A single histidine lies among the glutamates, leucines and tyrosines of the site considered here, on the (S)-ureidoglycine aminohydrolase cupin domain-containing protein from Microbacterium. The binder is a 119-residue nanobody. All structures and binding effects come from computed models of the interface, and none is measured.

Target sequence: MTAPVRPVHLPGPAALPLGPATVRADALTEGFREAEREDHLDLLNGLEVGVWEGTAGRFPARRDGYSEVCQILGGRATLHTDGGEPVELRAGDTIVMPTGWSGRWELHEPLRKLYVIVHDRRSPRGESSEVP

Starting nanobody: QVQLQESGGGLVQAGGSLRLSCAASGFTISDHVMGWYRQAPGKEREFVAAILKDGRTEYADSVKGRFTISRDNAKNTVYLQMNSLKPEDTAVYYCAAYIKPSGKREFYWGQGTQVTVSS

In silico complex, binder last:
């Protein structure tokens, strides 16, 4: 008989404390800050769950090798898909960015989201390191 | 440029021990999740162990209690202490860095080190 698998509980994710806020290097808005907490990281099955928060601003984003489900907990944003139609987001909305999605986020005010990331395949994609 | 170099593999008798090392350059290991994966011939690469930024560790069930991941931040090096080795632990072991630059999720891999456990 194996030990029981236990759930991970995020009580009130809209109010959970996050890690330190940092400036996002690739942001299109000067001084854009973001923070997150990583509540569940299961590298065996390629599953991540956490909470993320950003200030108002714009930044590029890609989902290369994984998909992401976001539940908007607060704030408003426009999600711009490269070559596609924008999507307006507000608290209460869910958005899924499938593997291969590319575009940018435009946060109209500070925004908080719960995220679920699922990596493609059991053997995660990545780059081999090389010794020069 | 992110680089990972494993060492410490070899041939060992069942019940024996090995210690793997992974020297990292191009980034600071304590800022990221570091881990070990392994791949046996004809099988998919599988998770072995991880050490999170805050020092918490995770292990595959098949290695719990036998393997220990650790790190030396001053040497920018991650270790895998493997005790009570079994023939089914035979695999190429890969060091991995899980790096989240600007909201991206990327795995970087070393070239691997062979571990062979004989009966």
């Amino acid at each position: 008989m194996t030990a029981p698998v236990r759930p991970v509980h995020l009580p009130g994710p809209a109010a959970l404390p996050l890690g330190p806020a940092t400036v996002r290097a690739d942001a299109l808005t000067e001084g854009f800050r973001e923070a997150e907490r990583e509540d569940h990281l299961d590298l065996l099955n390629g599953l991540e769950v956490g909470v993320w928060e950003g200030t108002a601003g714009r930044f590029p984003a890609r989902r290369d090798g994984y998909s992401e489900v976001c539940q908007i907990l607060g704030g408003r944003a426009t999600l711009h898909t490269d070559g596609g139609e924008p999507v307006e987001l507000r608290a209460g909305d869910t958005i899924v960015m499938p593997t291969g999605w590319s575009g940018r986020w435009e946060l109209h005010e500070p925004l908080r989201k719960l995220y679920v990331i699922v990596h493609d395949r059991r053997s995660p994609r990545g780059e081999s390191s090389e010794v020069p | 440029q992110v680089q990972l170099q494993e060492s410490g593999g070899g041939l060992v008798q069942a019940g024996g021990s090995l210690r793997l090392s992974c020297a990292a350059s191009g980034f600071t290991i304590s800022d990221h999740v570091m881990g070990w994966y392994r791949q046996a011939p004809g099988k998919e690469r599988e998770f072995v162990a991880a050490i999170l930024k805050d020092g918490r560790t995770e292990y595959a069930d098949s290695v719990k209690g036998r393997f220990t991941i650790s790190r030396d931040n001053a040497k920018n090096t991650v270790y895998l202490q493997m005790n009570s080795l079994k023939p089914e632990d035979t695999a190429v072991y890969y060091c991995a860095a899980y790096i989240k630059p600007s909201g991206k999720r990327e795995f970087y891999w070393g070239q691997g080190t062979q571990v062979t456990v004989s009966s």

Numbering is sequential along each chain and follows no antibody scheme. Each variant is made from and compared with the parent, the best design up to that point, and replaces it only when predicted to bind better. Mutations are always in the binder.

E58Q changes a CDR2 glutamate that only grazes target Leu41. With E58Q in place, predicted binding is stronger than for the starting design, and this variant becomes the parent. Gln58 hydrogen-bonds to the backbone of target Leu41 and Leu43. The amide probably helps because it can donate hydrogen bonds, which the carboxylate cannot, and brings no charge to the leucines.

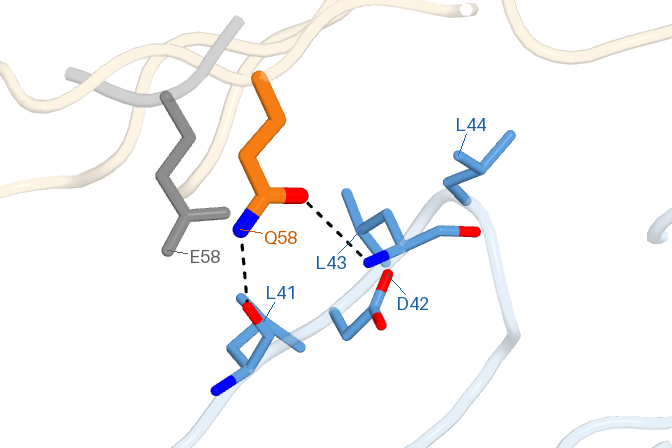
E58Q is shown with the old side chain in gray, the new one in orange, and target Leu41, Asp42, Leu43 and Leu44 in blue. Dashes in these pictures mark polar contacts in a single prediction; the text counts only contacts that most of the models share.

Y98S replaces a CDR3 tyrosine that lies against target Leu43, Glu48 and His119 and hydrogen-bonds to the latter two. Against the target, the variant is predicted to perform worse than the parent. Ser98 makes no lasting contact, and binder Arg105 loses its packing with target Tyr66, Ile117 and His119 while gaining a salt bridge to Glu38. The tyrosine may therefore both grip the target and position Arg105.

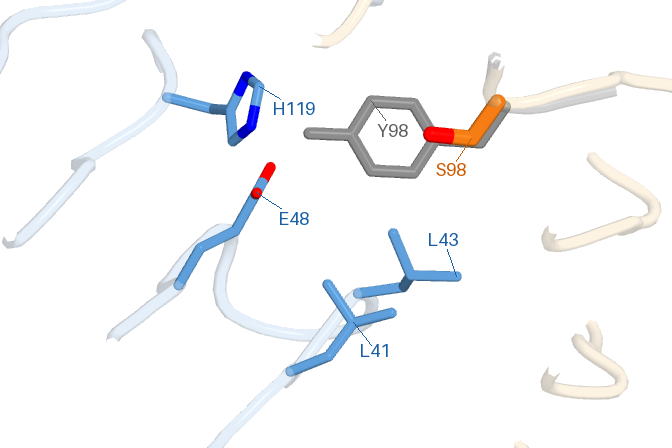
Y98S is shown with target Leu41, Leu43, Glu48 and His119.

F107L alters a CDR3 phenylalanine resting on target Pro124. Modeling suggests that the binder loses affinity. Leu107 still meets Pro124, and contacts even appear elsewhere, so the contacts alone do not explain the loss. A flat aromatic face may simply fit the proline ring better.

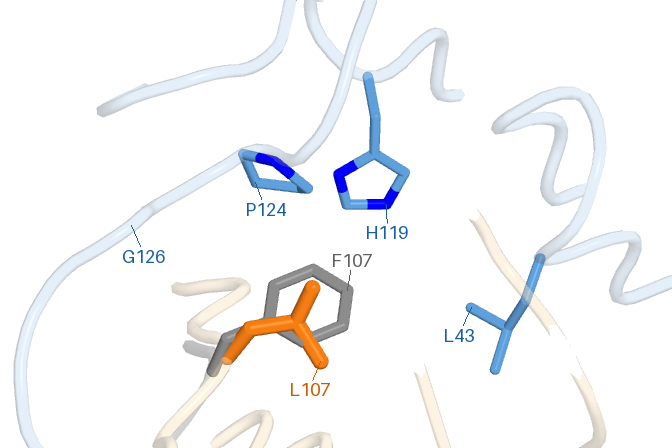
F107L is shown with target Leu43, His119, Pro124 and Gly126.

K100R exchanges a CDR3 lysine that forms salt bridges with target Glu36 and Glu38. The model expects binding to hold, and the parent keeps its lysine. Arg100 pairs with target Glu38 and Glu48, suggesting that this acidic cluster accepts either cation.

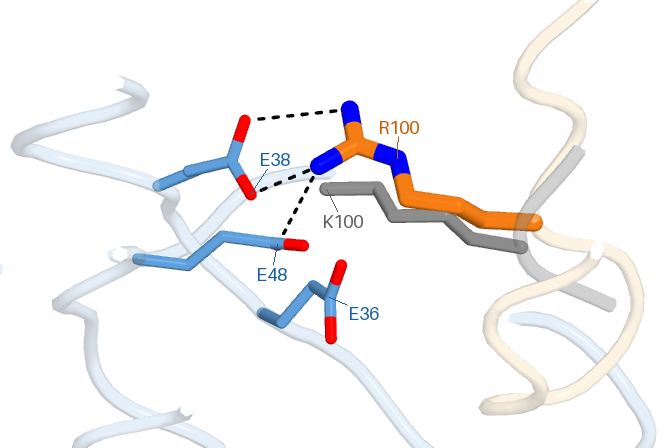
K100R is shown with target Glu36, Glu38 and Glu48.

Q58V replaces the glutamine bonded to the backbone of target Leu41 and Leu43. Versus the parent, this variant is predicted to be much the weaker binder. Val58 has no stable partner, and binder Leu52 comes away from target Leu41. Valine is short and has no polar group, which probably leaves it unable to engage this backbone.

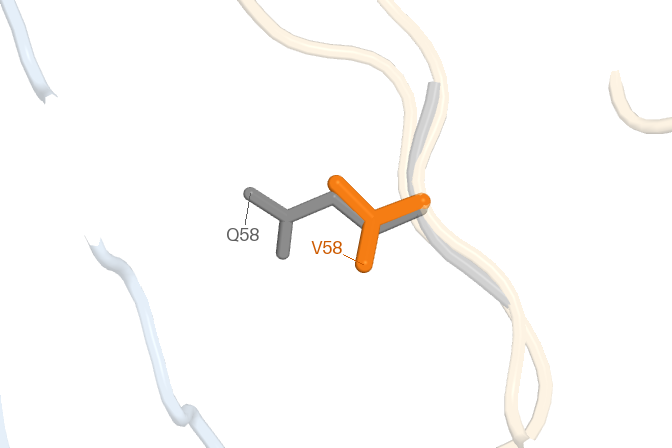
Q58V is shown with the old binder laid onto the new pose and no target residue near enough to draw.

Q58Y+Y98N changes the same glutamine together with the tyrosine that contacts target Leu43, Glu48 and His119. With both in place, computed binding is far weaker than for the parent. The nanobody cannot be placed reliably on the target, so no new contacts can be described. Both mutations remove hydrogen-bonding residues of the parent, but their shares in the loss are unknown.

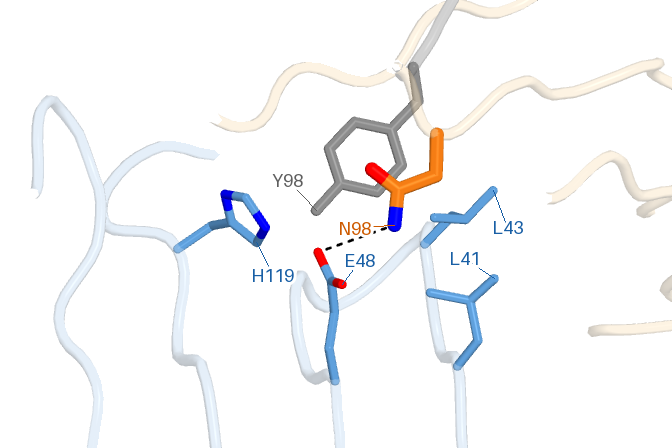
Y98N is shown with target Leu41, Leu43, Glu48 and His119.

S102Q lengthens a CDR3 serine whose backbone hydrogen-bonds to target Arg24. In the model, the variant performs on par with the parent and is not carried forward. Gln102 keeps that bond and leans on target Asp26. A backbone bond can survive a change of side chain, and the added packing seems to contribute little.

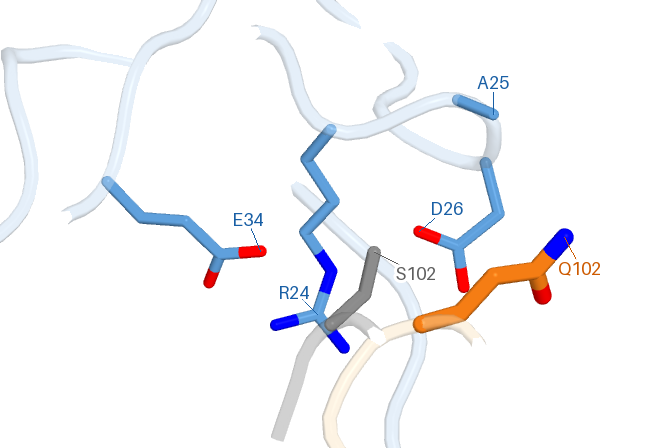
S102Q is shown with target Arg24, Ala25, Asp26 and Glu34.

Y98G+R105H removes the Tyr98 side chain from target Leu43, Glu48 and His119, and replaces a CDR3 arginine that forms salt bridges with target Glu36 and Glu48 while lying against Tyr66, Ile117 and His119. Modeling suggests a large loss of affinity. Gly98 holds no contact. His105 hydrogen-bonds to Glu48 and still meets Tyr66 and Ile117, but forms no salt bridge, and binder Lys100 loses its pairing with Glu36. Lost packing and lost charge pairing may both contribute.

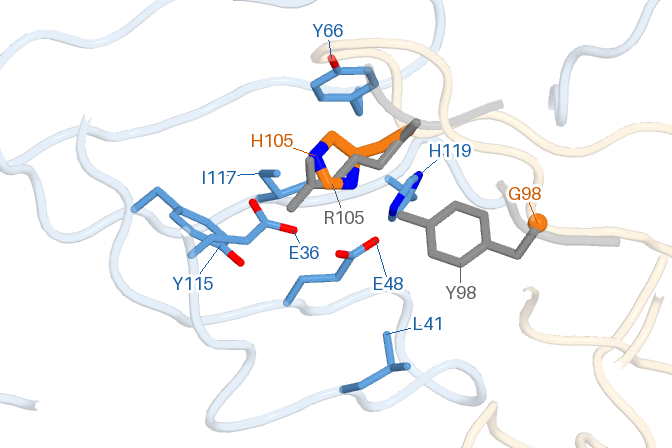
Y98G+R105H is shown with target Glu36, Leu41, Glu48, Tyr66, Ile117 and His119.

R105Y changes only that arginine, the partner of target Glu36 and Glu48. The model expects binding to fall. Tyr105 keeps the packing with target Tyr66 and Ile117 and hydrogen-bonds to Glu36, but the salt bridges and the His119 contact are gone. A neutral ring apparently does only part of the arginine's job.

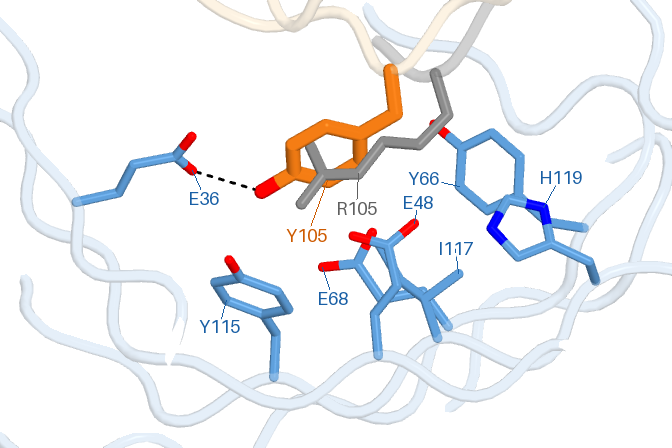
R105Y is shown with target Glu36, Glu48, Tyr66, Ile117 and His119.

G103W+R105K replaces a CDR3 glycine that skims target Arg24, Glu34 and Tyr66, along with the salt-bridging Arg105. By prediction, this variant is a weaker binder than the parent. Trp103 settles against target Arg24, Asp26 and Glu34, while binder Ser102 loses its bond to Arg24. Lys105 preserves the salt bridges but no longer meets target His119. The bulky tryptophan may disturb the loop, lysine may fill the site less well, or both.

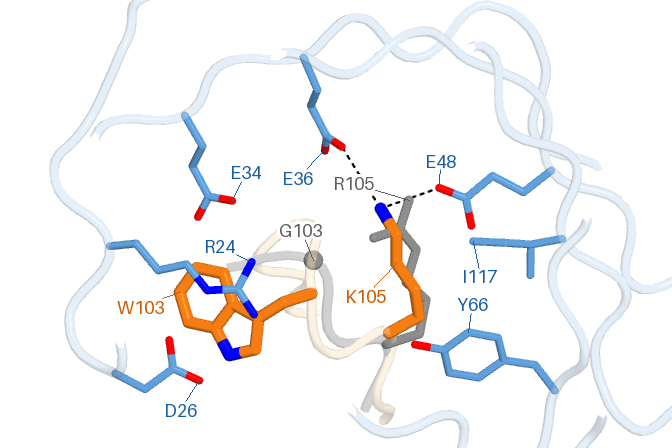
G103W+R105K is shown with target Arg24, Asp26, Glu34, Glu36, Glu48, Tyr66 and Ile117.

S102L puts a hydrophobic residue in place of the serine bonded through its backbone to target Arg24. With S102L in place, predicted binding is about the same, and the parent is retained. Leu102 keeps the bond and touches target Ala25 and Asp26, while some packing by binder Leu52 and Tyr98 is lost. As with glutamine, extra bulk here appears to bring no net benefit.

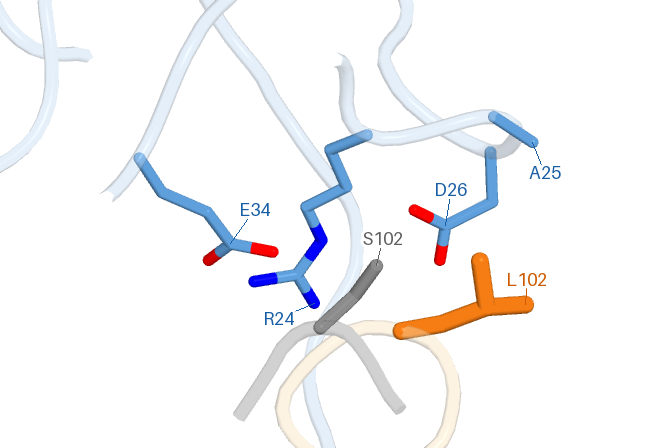
S102L is shown with target Arg24, Ala25, Asp26 and Glu34.

K104Q neutralizes a CDR3 lysine in marginal contact with target Asp26 and Tyr66. The variant is predicted to perform better than the parent and takes its place, now carrying E58Q+K104Q. Gln104 lies against target Arg62 and hydrogen-bonds to its backbone, and binder Glu106 gains a salt bridge to the same arginine. Lys104 sits near Arg62 in the starting model, so relief of charge repulsion probably adds to the new contacts.

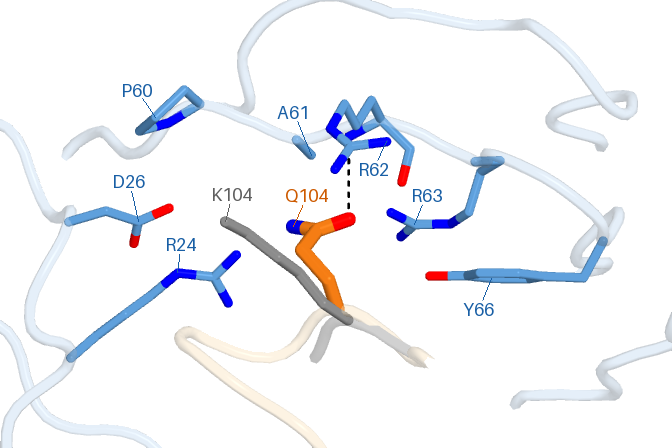
K104Q is shown with target Arg24, Asp26, Pro60, Ala61, Arg62, Arg63 and Tyr66.

Q104L+R105H changes the glutamine bound to target Arg62 and also Arg105, which in this parent hydrogen-bonds to target Tyr66 and Tyr115 besides its salt bridges and packing. Modeling suggests that the binder loses affinity. Leu104 touches Arg62 without the hydrogen bond. His105 trades the salt bridges for a hydrogen bond to target Glu48 and lets go of Tyr115 and His119. Either mutation could be responsible.

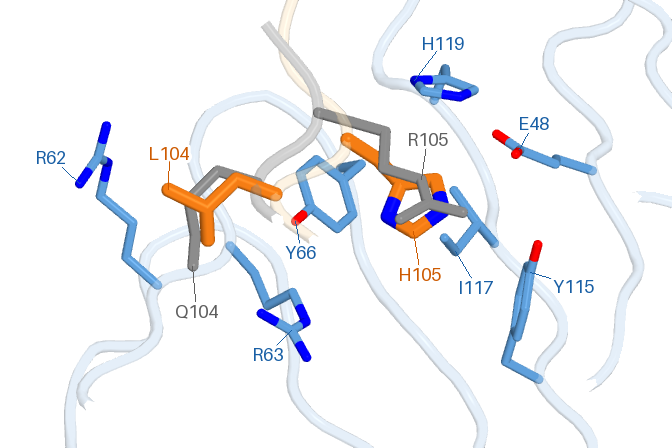
Q104L+R105H is shown with target Glu48, Arg62, Arg63, Tyr66, Tyr115, Ile117 and His119.

R105H alone replaces the arginine paired with target Glu36 and Glu48, leaving Gln104 intact. The model expects binding to fall. His105 nestles against target Tyr66, Tyr115 and Ile117 and hydrogen-bonds to Glu48, but again lacks the salt bridges and the His119 contact. This mutation thus suffices for a predicted loss, probably because histidine is shorter and mostly uncharged.

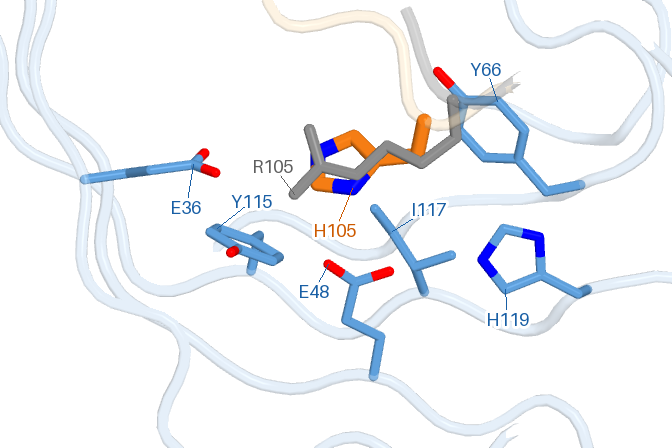
R105H is shown with target Glu36, Glu48, Tyr66, Tyr115, Ile117 and His119.

V33A+S102N changes a CDR1 valine touching target Leu41 and the serine that contacts target Arg24 and Asp26. Versus the parent, this variant is predicted to be by far the stronger binder, and both mutations are carried forward. Asn102 keeps the serine's contacts and adds hydrogen bonds to the backbone of target Ala25 and Asp26. Ala33 scarcely reaches the target, but binder Ala50 and Tyr98 now meet Leu43, and binder Leu52 meets Leu41. Asparagine may have a reach that suits this backbone better than glutamine's, and alanine may let its neighbors close in, but neither mutation is tested alone.

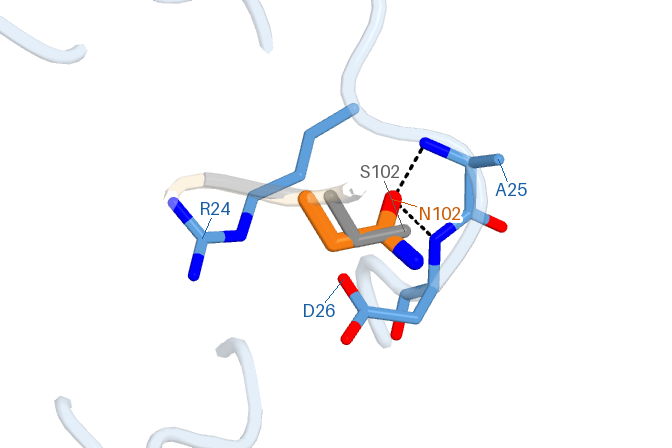
S102N is shown with target Arg24, Ala25 and Asp26.

K100P replaces the lysine that now pairs with target Glu36, Glu38 and Glu48. With K100P in place, computed binding is far weaker than for the parent. Pro100 has no persistent contact, and binder Phe107 parts from target His119. Since arginine is tolerated here, loss of the positive charge is the likely cause, although proline may also distort the loop.

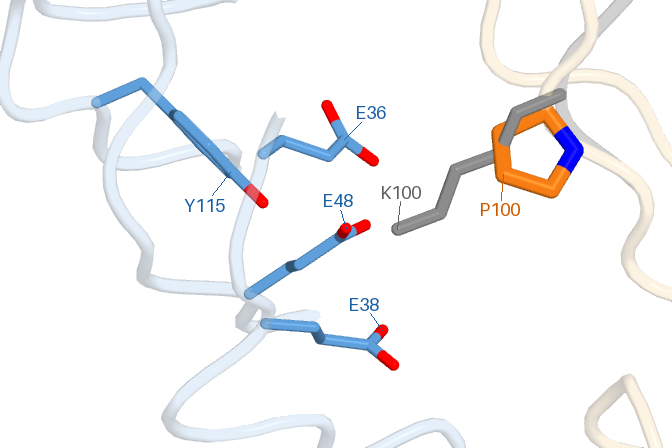
K100P is shown with target Glu36, Glu38, Glu48 and Tyr115.

A33S adds a hydroxyl to the alanine at the fringe of target Leu41 and Leu43. The variant is predicted to perform on par with the parent, which is retained. Ser33 only brushes target Glu38, Leu41 and Leu43, so either small residue appears to fit.

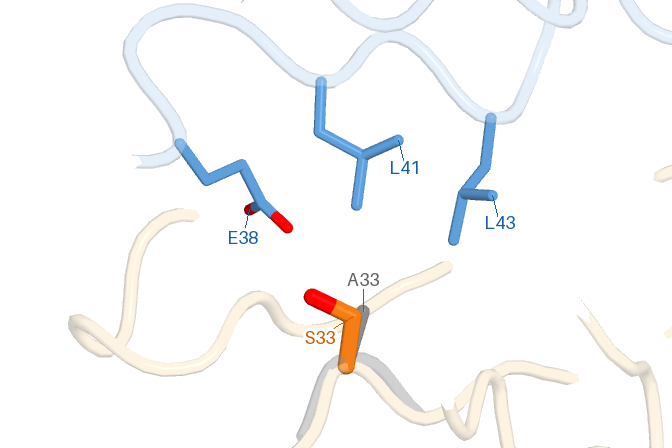
A33S is shown with target Glu38, Leu41 and Leu43.

The best design of the series is V33A+E58Q+S102N+K104Q. It is predicted to bind far better than the starting nanobody, and its interface is modeled with confidence.

Final sequence: QVQLQESGGGLVQAGGSLRLSCAASGFTISDHAMGWYRQAPGKEREFVAAILKDGRTQYADSVKGRFTISRDNAKNTVYLQMNSLKPEDTAVYYCAAYIKPNGQREFYWGQGTQVTVSS

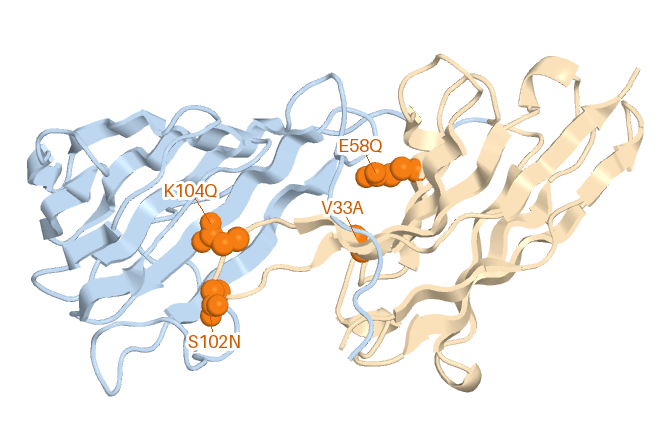
The final complex is shown with the target in pale blue, the binder in pale orange, and side chains that differ from the start as orange spheres.

The predictions favor a binder that meets the target's Glu36, Glu38 and Glu48 with positive charge from CDR3: lysine or arginine at position 100, and arginine at 105, where it also lies against target Tyr66, Ile117 and His119. Near target Arg62, by contrast, they prefer neutral glutamine to lysine at 104. Aromatic residues are favored at 98, where tyrosine combines packing with hydrogen bonds to target Glu48 and His119, and at 107, where phenylalanine covers target Pro124. Exposed target backbone appears best served by amides: Gln58, Gln104 and Asn102, the last favored in combination with a small residue at 33. The changes to avoid, by these predictions, are glutamate or valine at 58, a small residue at 98, proline at 100, histidine or tyrosine at 105, and leucine at 107.